Researcher: What are the two sequences?

Modeller: The target is a DUF3077 domain-containing protein from Pseudomonas: MFTNQAPRRSRGRRRNGMEKELQIPRIKKLATTGVGHFGEGAEVGVQDPLFRVVAGHPLDHAVEQATVLMCAVHKISDLAMVETDHLPTLLTAVHYLSGMAKALAQDVNHGLTVRLPAE

The starting design is a 65-residue minibinder: NAVIEAFRGFVQMIENLGDEGPIREPARPALEAFERVLATNPELSAREDVQAYLRRARRVLEESR

Predicted structure:
Amino acid sequence: MFTNQAPRRSRGRRRNGMEKELQIPRIKKLATTGVGHFGEGAEVGVQDPLFRVVAGHPLDHAVEQATVLMCAVHKISDLAMVETDHLPTLLTAVHYLSGMAKALAQDVNHGLTVRLPAE
Amino acid sequence: NAVIEAFRGFVQMIENLGDEGPIREPARPALEAFERVLATNPELSAREDVQAYLRRARRVLEESR
């Protein structure tokens, strides 16, 4: 069996540019952990938070949903600037949608971190 | 402030994802829109931690061009 001399097998210029397209991305292999959360329970430290990411969902799906929520926060914030009669309701929506985006991002970040946190 | 926490987490998320998959292009409009939201709030825009996250987000977007 020959050593393949194709130029592409020996291209080690940059580690971040060369291996990426040949590997299955972590977000396709990993799942949500259930760590991401938002909203305190009625008694802090005693009760679970009001909202928590359900463990076991594909991580790429969680990334997509976090992106959707960030876009929604932007659009509702823009709407709140012109719909003054509805401002309290729109700001409430911004608060909870932001919390959901934070919970998803928190969960994804935890799932992407190696077992040891310090990076 | 829930908006700031969401932005912080989102920037960290796209950094942690690095070059994996095509996730940066779907995230670009959200990050750019979020920059506009922060720019319309002078108190938030003046915070150094917010500016640091904005610089990190811009770096990520530039690298994924």
């Amino acid at each position: 069996m020959f050593t393949n001399q194709a130029p592409r097998r020996s291209r080690g210029r940059r580690r971040n540019g060369m291996e990426k397209e040949l590997q299955i991305p972590r977000i396709k292999k990993l799942a949500t952990t259930g760590v991401g959360h938002f909203g305190e329970g009625a008694e802090v430290g005693v009760q679970d938070p009001l909202f928590r990411v359900v463990a076991g969902h594909p991580l790429d799906h969680a990334v997509e949903q976090a992106t959707v929520l960030m876009c929604a926060v932007h659009k509702i914030s823009d709407l709140a600037m012109v719909e003054t009669d509805h401002l309290p309701t729109l700001l409430t929506a911004v608060h909870y949608l932001s919390g959901m985006a934070k919970a998803l991002a928190q969960d994804v970040n935890h799932g992407l971190t190696v077992r040891l946190p310090a990076e | 402030n829930a908006v700031i926490e969401a932005f912080r987490g989102f920037v960290q998320m796209i950094e942690n994802l690095g070059d994996e998959g095509p996730i940066r292009e779907p995230a670009r409009p959200a990050l750019e829109a979020f920059e506009r939201v922060l720019a319309t709030n002078p108190e938030l825009s003046a915070r150094e931690d917010v500016q640091a996250y904005l610089r990190r987000a811009r770096r990520v977007l530039e690298e994924s061009r």

Researcher: Where does the binder sit?

Modeller: On a mostly helical surface. In the binder's first helix, Phe10, Met13 and Leu17 cover a largely nonpolar target patch including Val63, Ala66, Met70 and Leu112, while Asn16 hydrogen-bonds to the target's Arg26 and Asn109. Binder Glu20, in the following loop, forms a salt bridge with that arginine, and the second helix rests on the target's Val63, Met70 and His74. All structures and binding effects here are computed, not measured. Each trial is compared with the reference, the best design so far.

Researcher: What does A2P/A6K/A33S do?

Modeller: It is predicted to bind much more weakly, and its position on the target is uncertain. Binder Ala2 and Ala6 normally meet the target's His95, Ser98 and Lys102, and Ala33 meets its His74. Lysine may repel Lys102, but the changes cannot be judged separately.

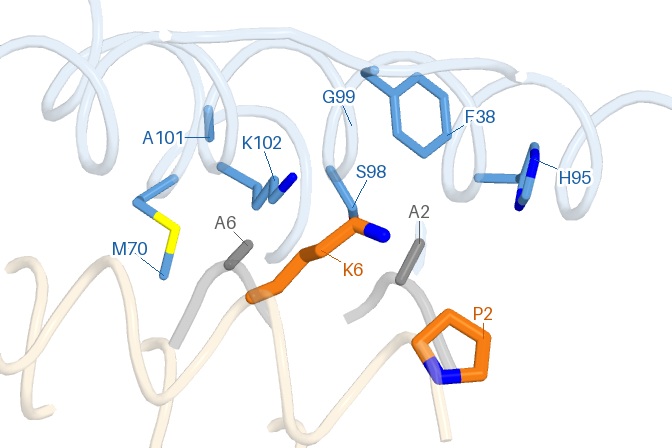
A6K and A2P overlaid on the earlier pose near target His95, Ser98 and Lys102, with old side chains gray, new ones orange and target residues blue. Throughout, dashed lines are the polar contacts of just the one model drawn; a bond that most other predictions lack is treated as absent in the text.

Researcher: And A2Y/I23W, one change in each helix?

Modeller: Much weaker binding is predicted, with no reliable placement. The large rings may not fit where binder Ala2 meets target His95 and binder Ile23 meets target Val63.

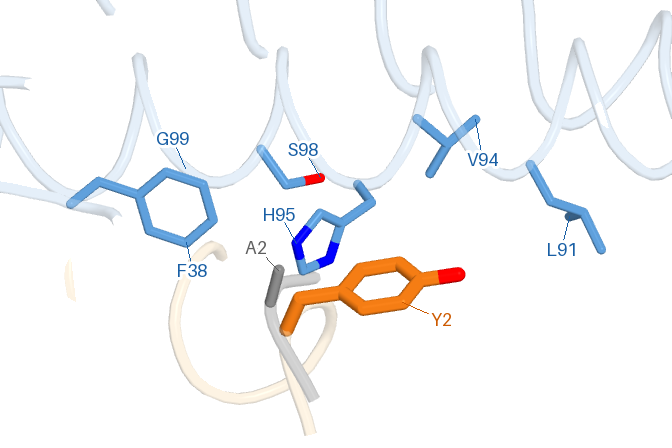
A2Y overlaid on the earlier pose near target Phe38, His95 and Ser98.

Researcher: How about G9Q/N16Q in the first helix?

Modeller: This pair is predicted to bind far more weakly, and the pose is unresolved. Binder Gly9 hydrogen-bonds to target Asn109 through its backbone, and Asn16 through its side chain. Glutamine's extra carbon could misalign the latter bond.

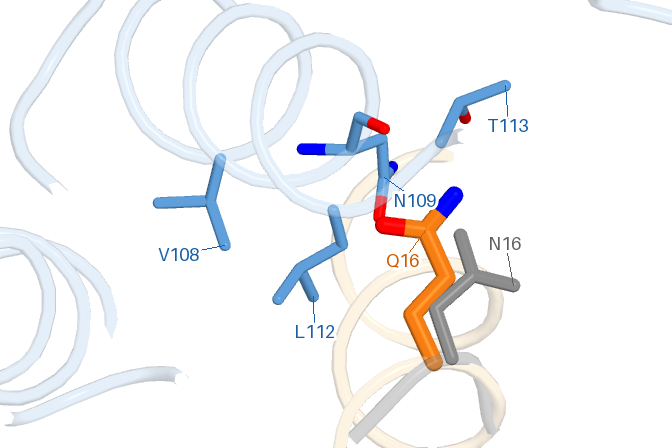
N16Q overlaid on the earlier pose near target Asn109 and Leu112.

Researcher: What happens with E5Q/Q12S/L17M?

Modeller: Predicted binding is much weaker, without a dependable pose. Binder Glu5 and Gln12 only graze the target's Lys102 and Asn109, whereas Leu17 nestles against its Val63 and Leu112. Flexible methionine may fill that space less well, though the cause is unclear.

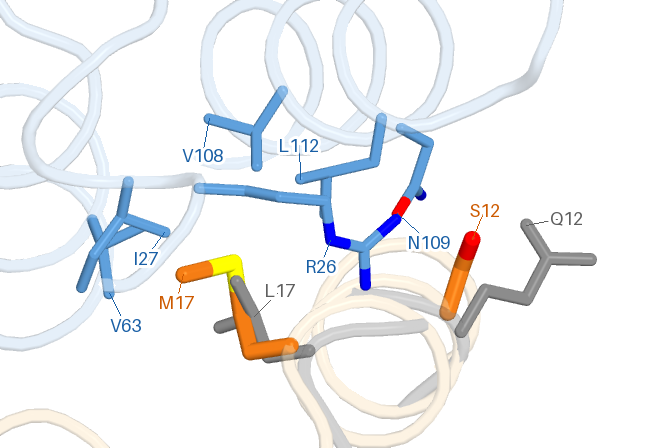
L17M and Q12S overlaid on the earlier pose near target Val63, Asn109 and Leu112.

Researcher: And F10L/N16A?

Modeller: The variant is expected to bind far more weakly, and where it sits is doubtful. Leucine offers less surface than binder Phe10 to the target's Ala66, Thr67 and Met70, and alanine cannot make Asn16's side-chain bond to target Asn109. Either could matter.

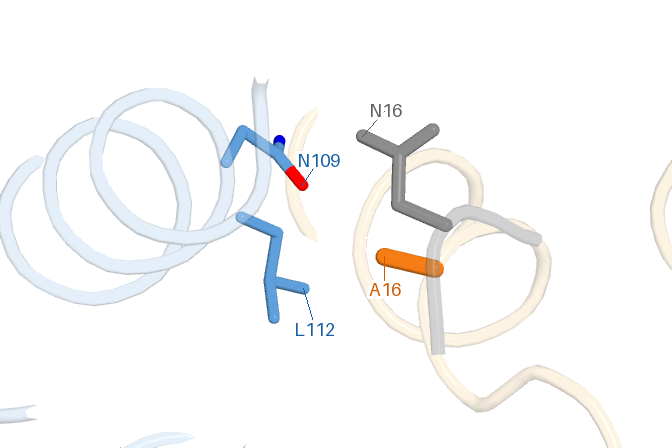
N16A overlaid on the earlier pose near target Asn109 and Leu112.

Researcher: What about A2L/G9L/P26T?

Modeller: It is predicted to bind more tightly and becomes the reference, carrying all three changes forward. Binder Leu2 extends from the target's His95 to Ser98 and Gly99. Leu9 keeps the backbone bond to target Asn109 and adds packing against Lys102 and Gln106. Binder Thr26, in the second helix, only brushes target Thr67, as proline does. Binder Val3 and Phe7 also reach target Val73 and Met70. More buried nonpolar surface probably helps, and leucine favors a helix more than glycine does, but no change is isolated.

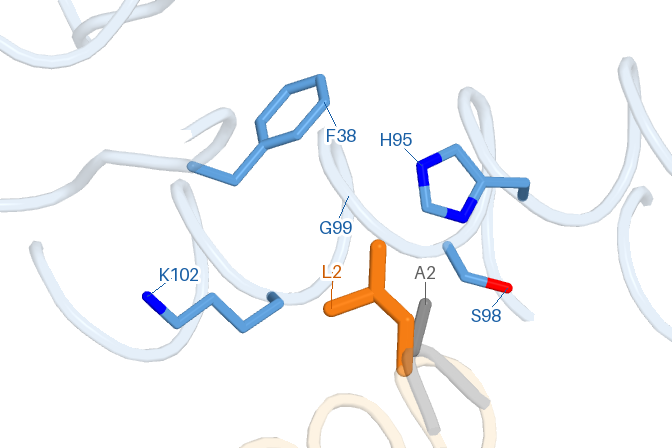
A2L beside target His95, Ser98 and Gly99.

Researcher: On that reference, what does A6I/L9M/F34I do?

Modeller: It is predicted to bind more weakly. Binder Ile6 adds target Met70 to alanine's contacts, Met9 keeps leucine's partners, and position 34 trades a light touch on target His74 for one on Met70. However, binder Val3, Glu5 and Phe7 lose their packing, so extra bulk at position 6 may disturb its neighbors.

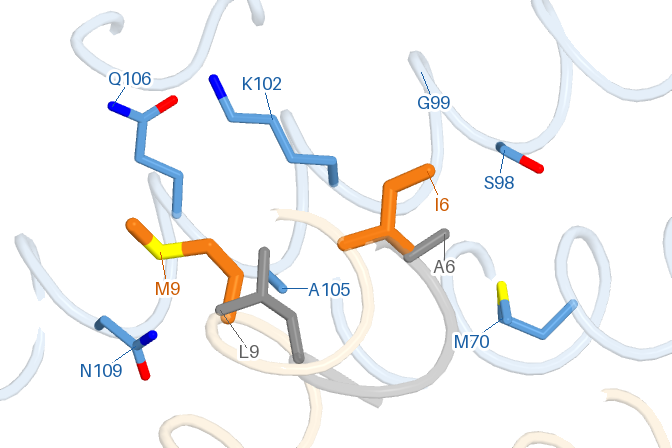
L9M and A6I beside target Met70, Lys102 and Gln106.

Researcher: How does F10K/N16D fare?

Modeller: Far weaker binding is predicted, and no clear pose emerges. Lysine would bring charge to the largely nonpolar patch under binder Phe10. Aspartate lacks the amide with which Asn16 can donate a hydrogen bond to target Asn109.

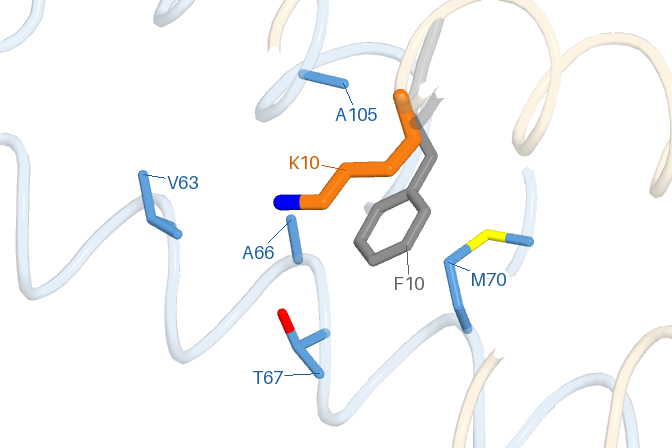
F10K overlaid on the earlier pose near target Ala66, Thr67 and Met70.

Researcher: And E5Y/D19Q?

Modeller: That is predicted to bind much more weakly, with an uncertain pose. In the reference, binder Glu5 lies against target Lys102, and the loop's Asp19 forms a salt bridge with target Arg26. Both changes remove a negative charge beside a positive one, a plausible cost.

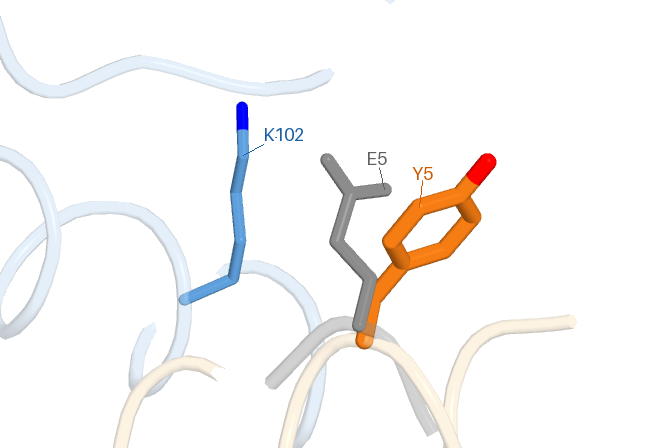
E5Y overlaid on the earlier pose near target Lys102.

Researcher: What comes of L17F/I23T/R36Q?

Modeller: Binding is predicted to be far weaker. Binder Phe17 keeps leucine's partners and adds target Val108, but Thr23 retains little of isoleucine's contact with target Val63. Gln36, in the second helix, skims the target where arginine has no steady partner. Binder Asn16 and Glu20 lose backbone-mediated bonds to target Arg26, perhaps because the larger ring displaces the loop.

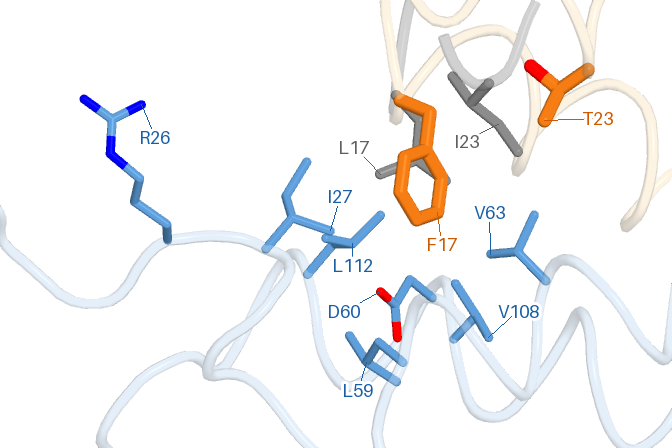
L17F and I23T beside target Ile27, Val63, Val108 and Leu112.

Researcher: And E5D/A6D?

Modeller: The pair is predicted to bind much more weakly. Binder Asp6 gains a hydrogen bond to target Ser98, but the shorter Asp5 no longer rests on target Lys102, and binder Leu2 loses target His95 and Ser98. Aspartate is a poor helix former, so two together may unsettle this end.

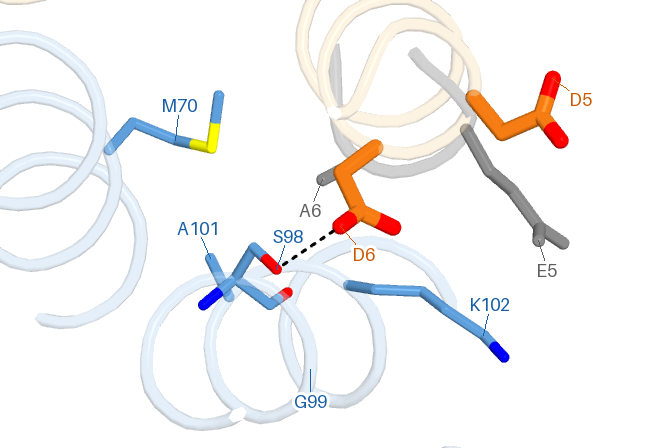
A6D and E5D beside target Ser98 and Lys102.

Researcher: What about D19E/F34Y/R36F?

Modeller: Much weaker binding is expected, and the binder shifts. Its Phe36 gains packing on target Ser77 and Met81, but Tyr34 loses phenylalanine's light touch on target His74, and Glu19 drops the salt bridge to target Arg26. Keeping the charge does not preserve that bridge here.

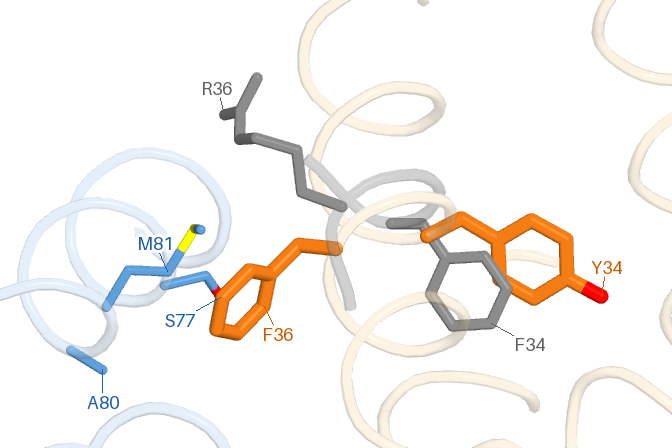
R36F and F34Y, with the old binder overlaid on the new pose, near target Ser77 and Met81.

Researcher: How does L2P/L9E/E20P turn out?

Modeller: It is predicted to bind far more weakly, with no trustworthy placement. The changes replace both binder leucines that lie along the target helix from His95 to Gln106, and proline cannot reproduce Glu20's salt bridge to target Arg26.

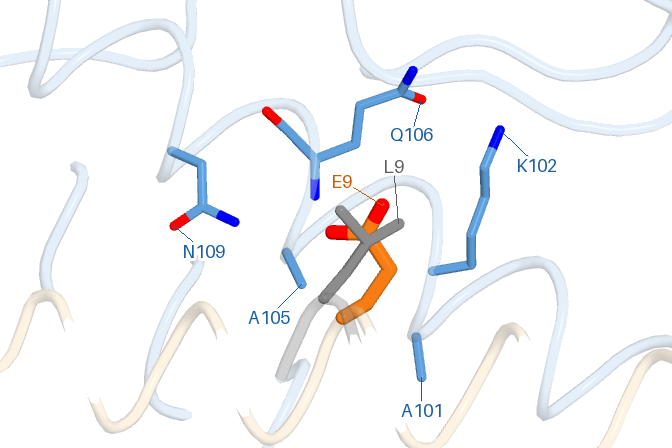
L9E overlaid on the earlier pose near target Lys102, Gln106 and Asn109.

Researcher: And F10H/A33G?

Modeller: Predicted binding is much weaker, and the pose moves. Binder His10 keeps target Thr67 and Met70 but loses Ala66, while Gly33 gives up most of alanine's contact with target His74. A smaller, more polar ring probably suits the patch less well, and glycine may loosen the second helix.

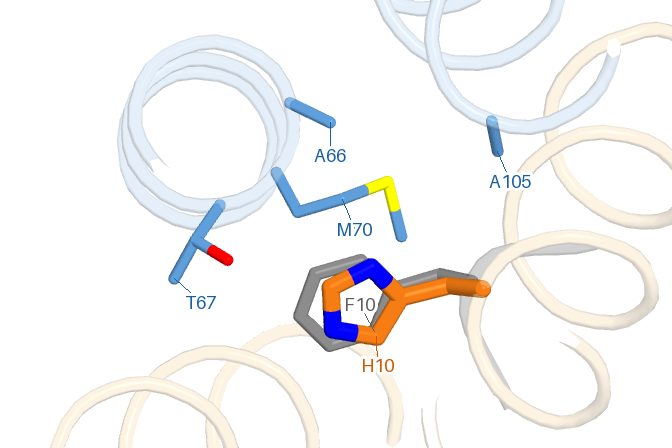
F10H beside target Ala66, Thr67 and Met70.

Researcher: What does L2M/E20P do?

Modeller: It is predicted to bind far more weakly. Binder Met2 keeps leucine's contacts and adds target Phe38 and Lys102. Pro20, however, loses all of glutamate's hold on target Pro25 and Arg26, and binder Asn16 also lets go of Arg26. The loop change is the likelier cause.

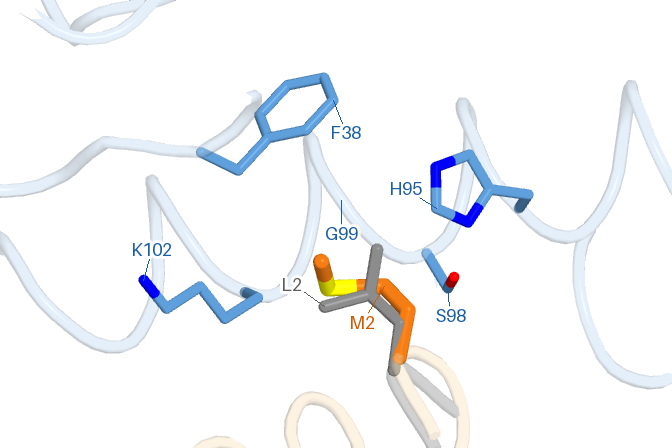
L2M beside target Phe38, His95 and Lys102.

Researcher: And L2I/G21I?

Modeller: This is predicted to bind much more tightly and becomes the reference. Binder Ile2 keeps leucine's partners and adds target Lys102. In the loop, Ile21 lightly touches target Ile27 and Val63, where glycine has no steady contact. Binder Glu20 gains a hydrogen bond to target Ile27's backbone, and Pro29 and Glu32 reach target Cys71 and His74, though Val3, Phe7 and Leu17 each lose some packing. Replacing glycine may steady the loop, but neither change is tested alone.

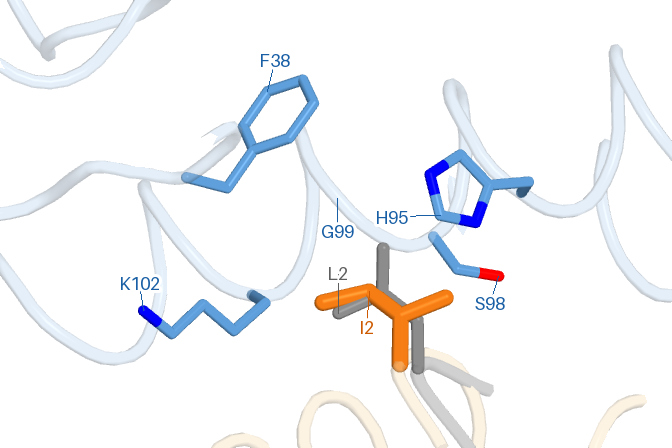
L2I beside target His95, Ser98, Gly99 and Lys102.

Researcher: Which design is best overall?

Modeller: That one, carrying A2I/G9L/G21I/P26T. It has a confidently modelled interface and is predicted to bind much more tightly than the starting design: NIVIEAFRLFVQMIENLGDEIPIRETARPALEAFERVLATNPELSAREDVQAYLRRARRVLEESR

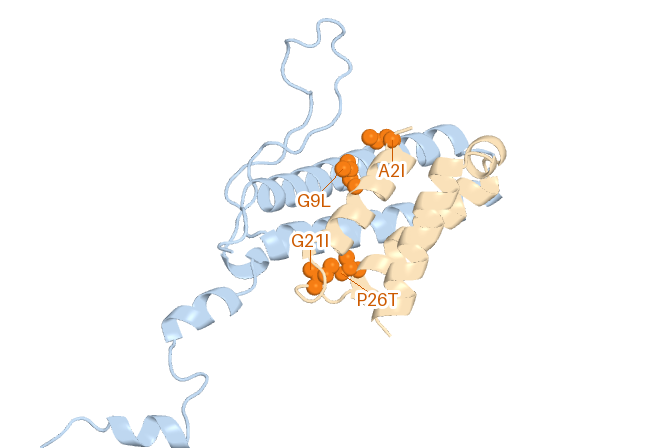
The whole final complex, with the target pale blue, the binder pale orange and side chains that differ from the start as orange spheres.

Researcher: So what does this target want from a binder?

Modeller: The predictions favor a largely nonpolar stripe along the binder's first helix: isoleucine or leucine at position 2 against target His95, Ser98 and Gly99, small alanine at 6, leucine at 9 against target Lys102 and Gln106, and Phe10, Met13 and Leu17 over the central patch.

They also favor precise polar partners: binder Asn16 for target Asn109, Glu5 beside target Lys102, and Asp19 and Glu20 near target Arg26, with isoleucine following at 21. In the second helix, binder Ala33 sits against target His74, and Arg36 forms a salt bridge with target Asp78.

They disfavor proline at binder positions 2 and 20, larger or charged residues at 6, and replacing Phe10 or Asn16. Because changes always come in combination, these preferences are inferences. An added local contact is not enough: several variants gain one, lose contacts elsewhere and are predicted to bind more weakly.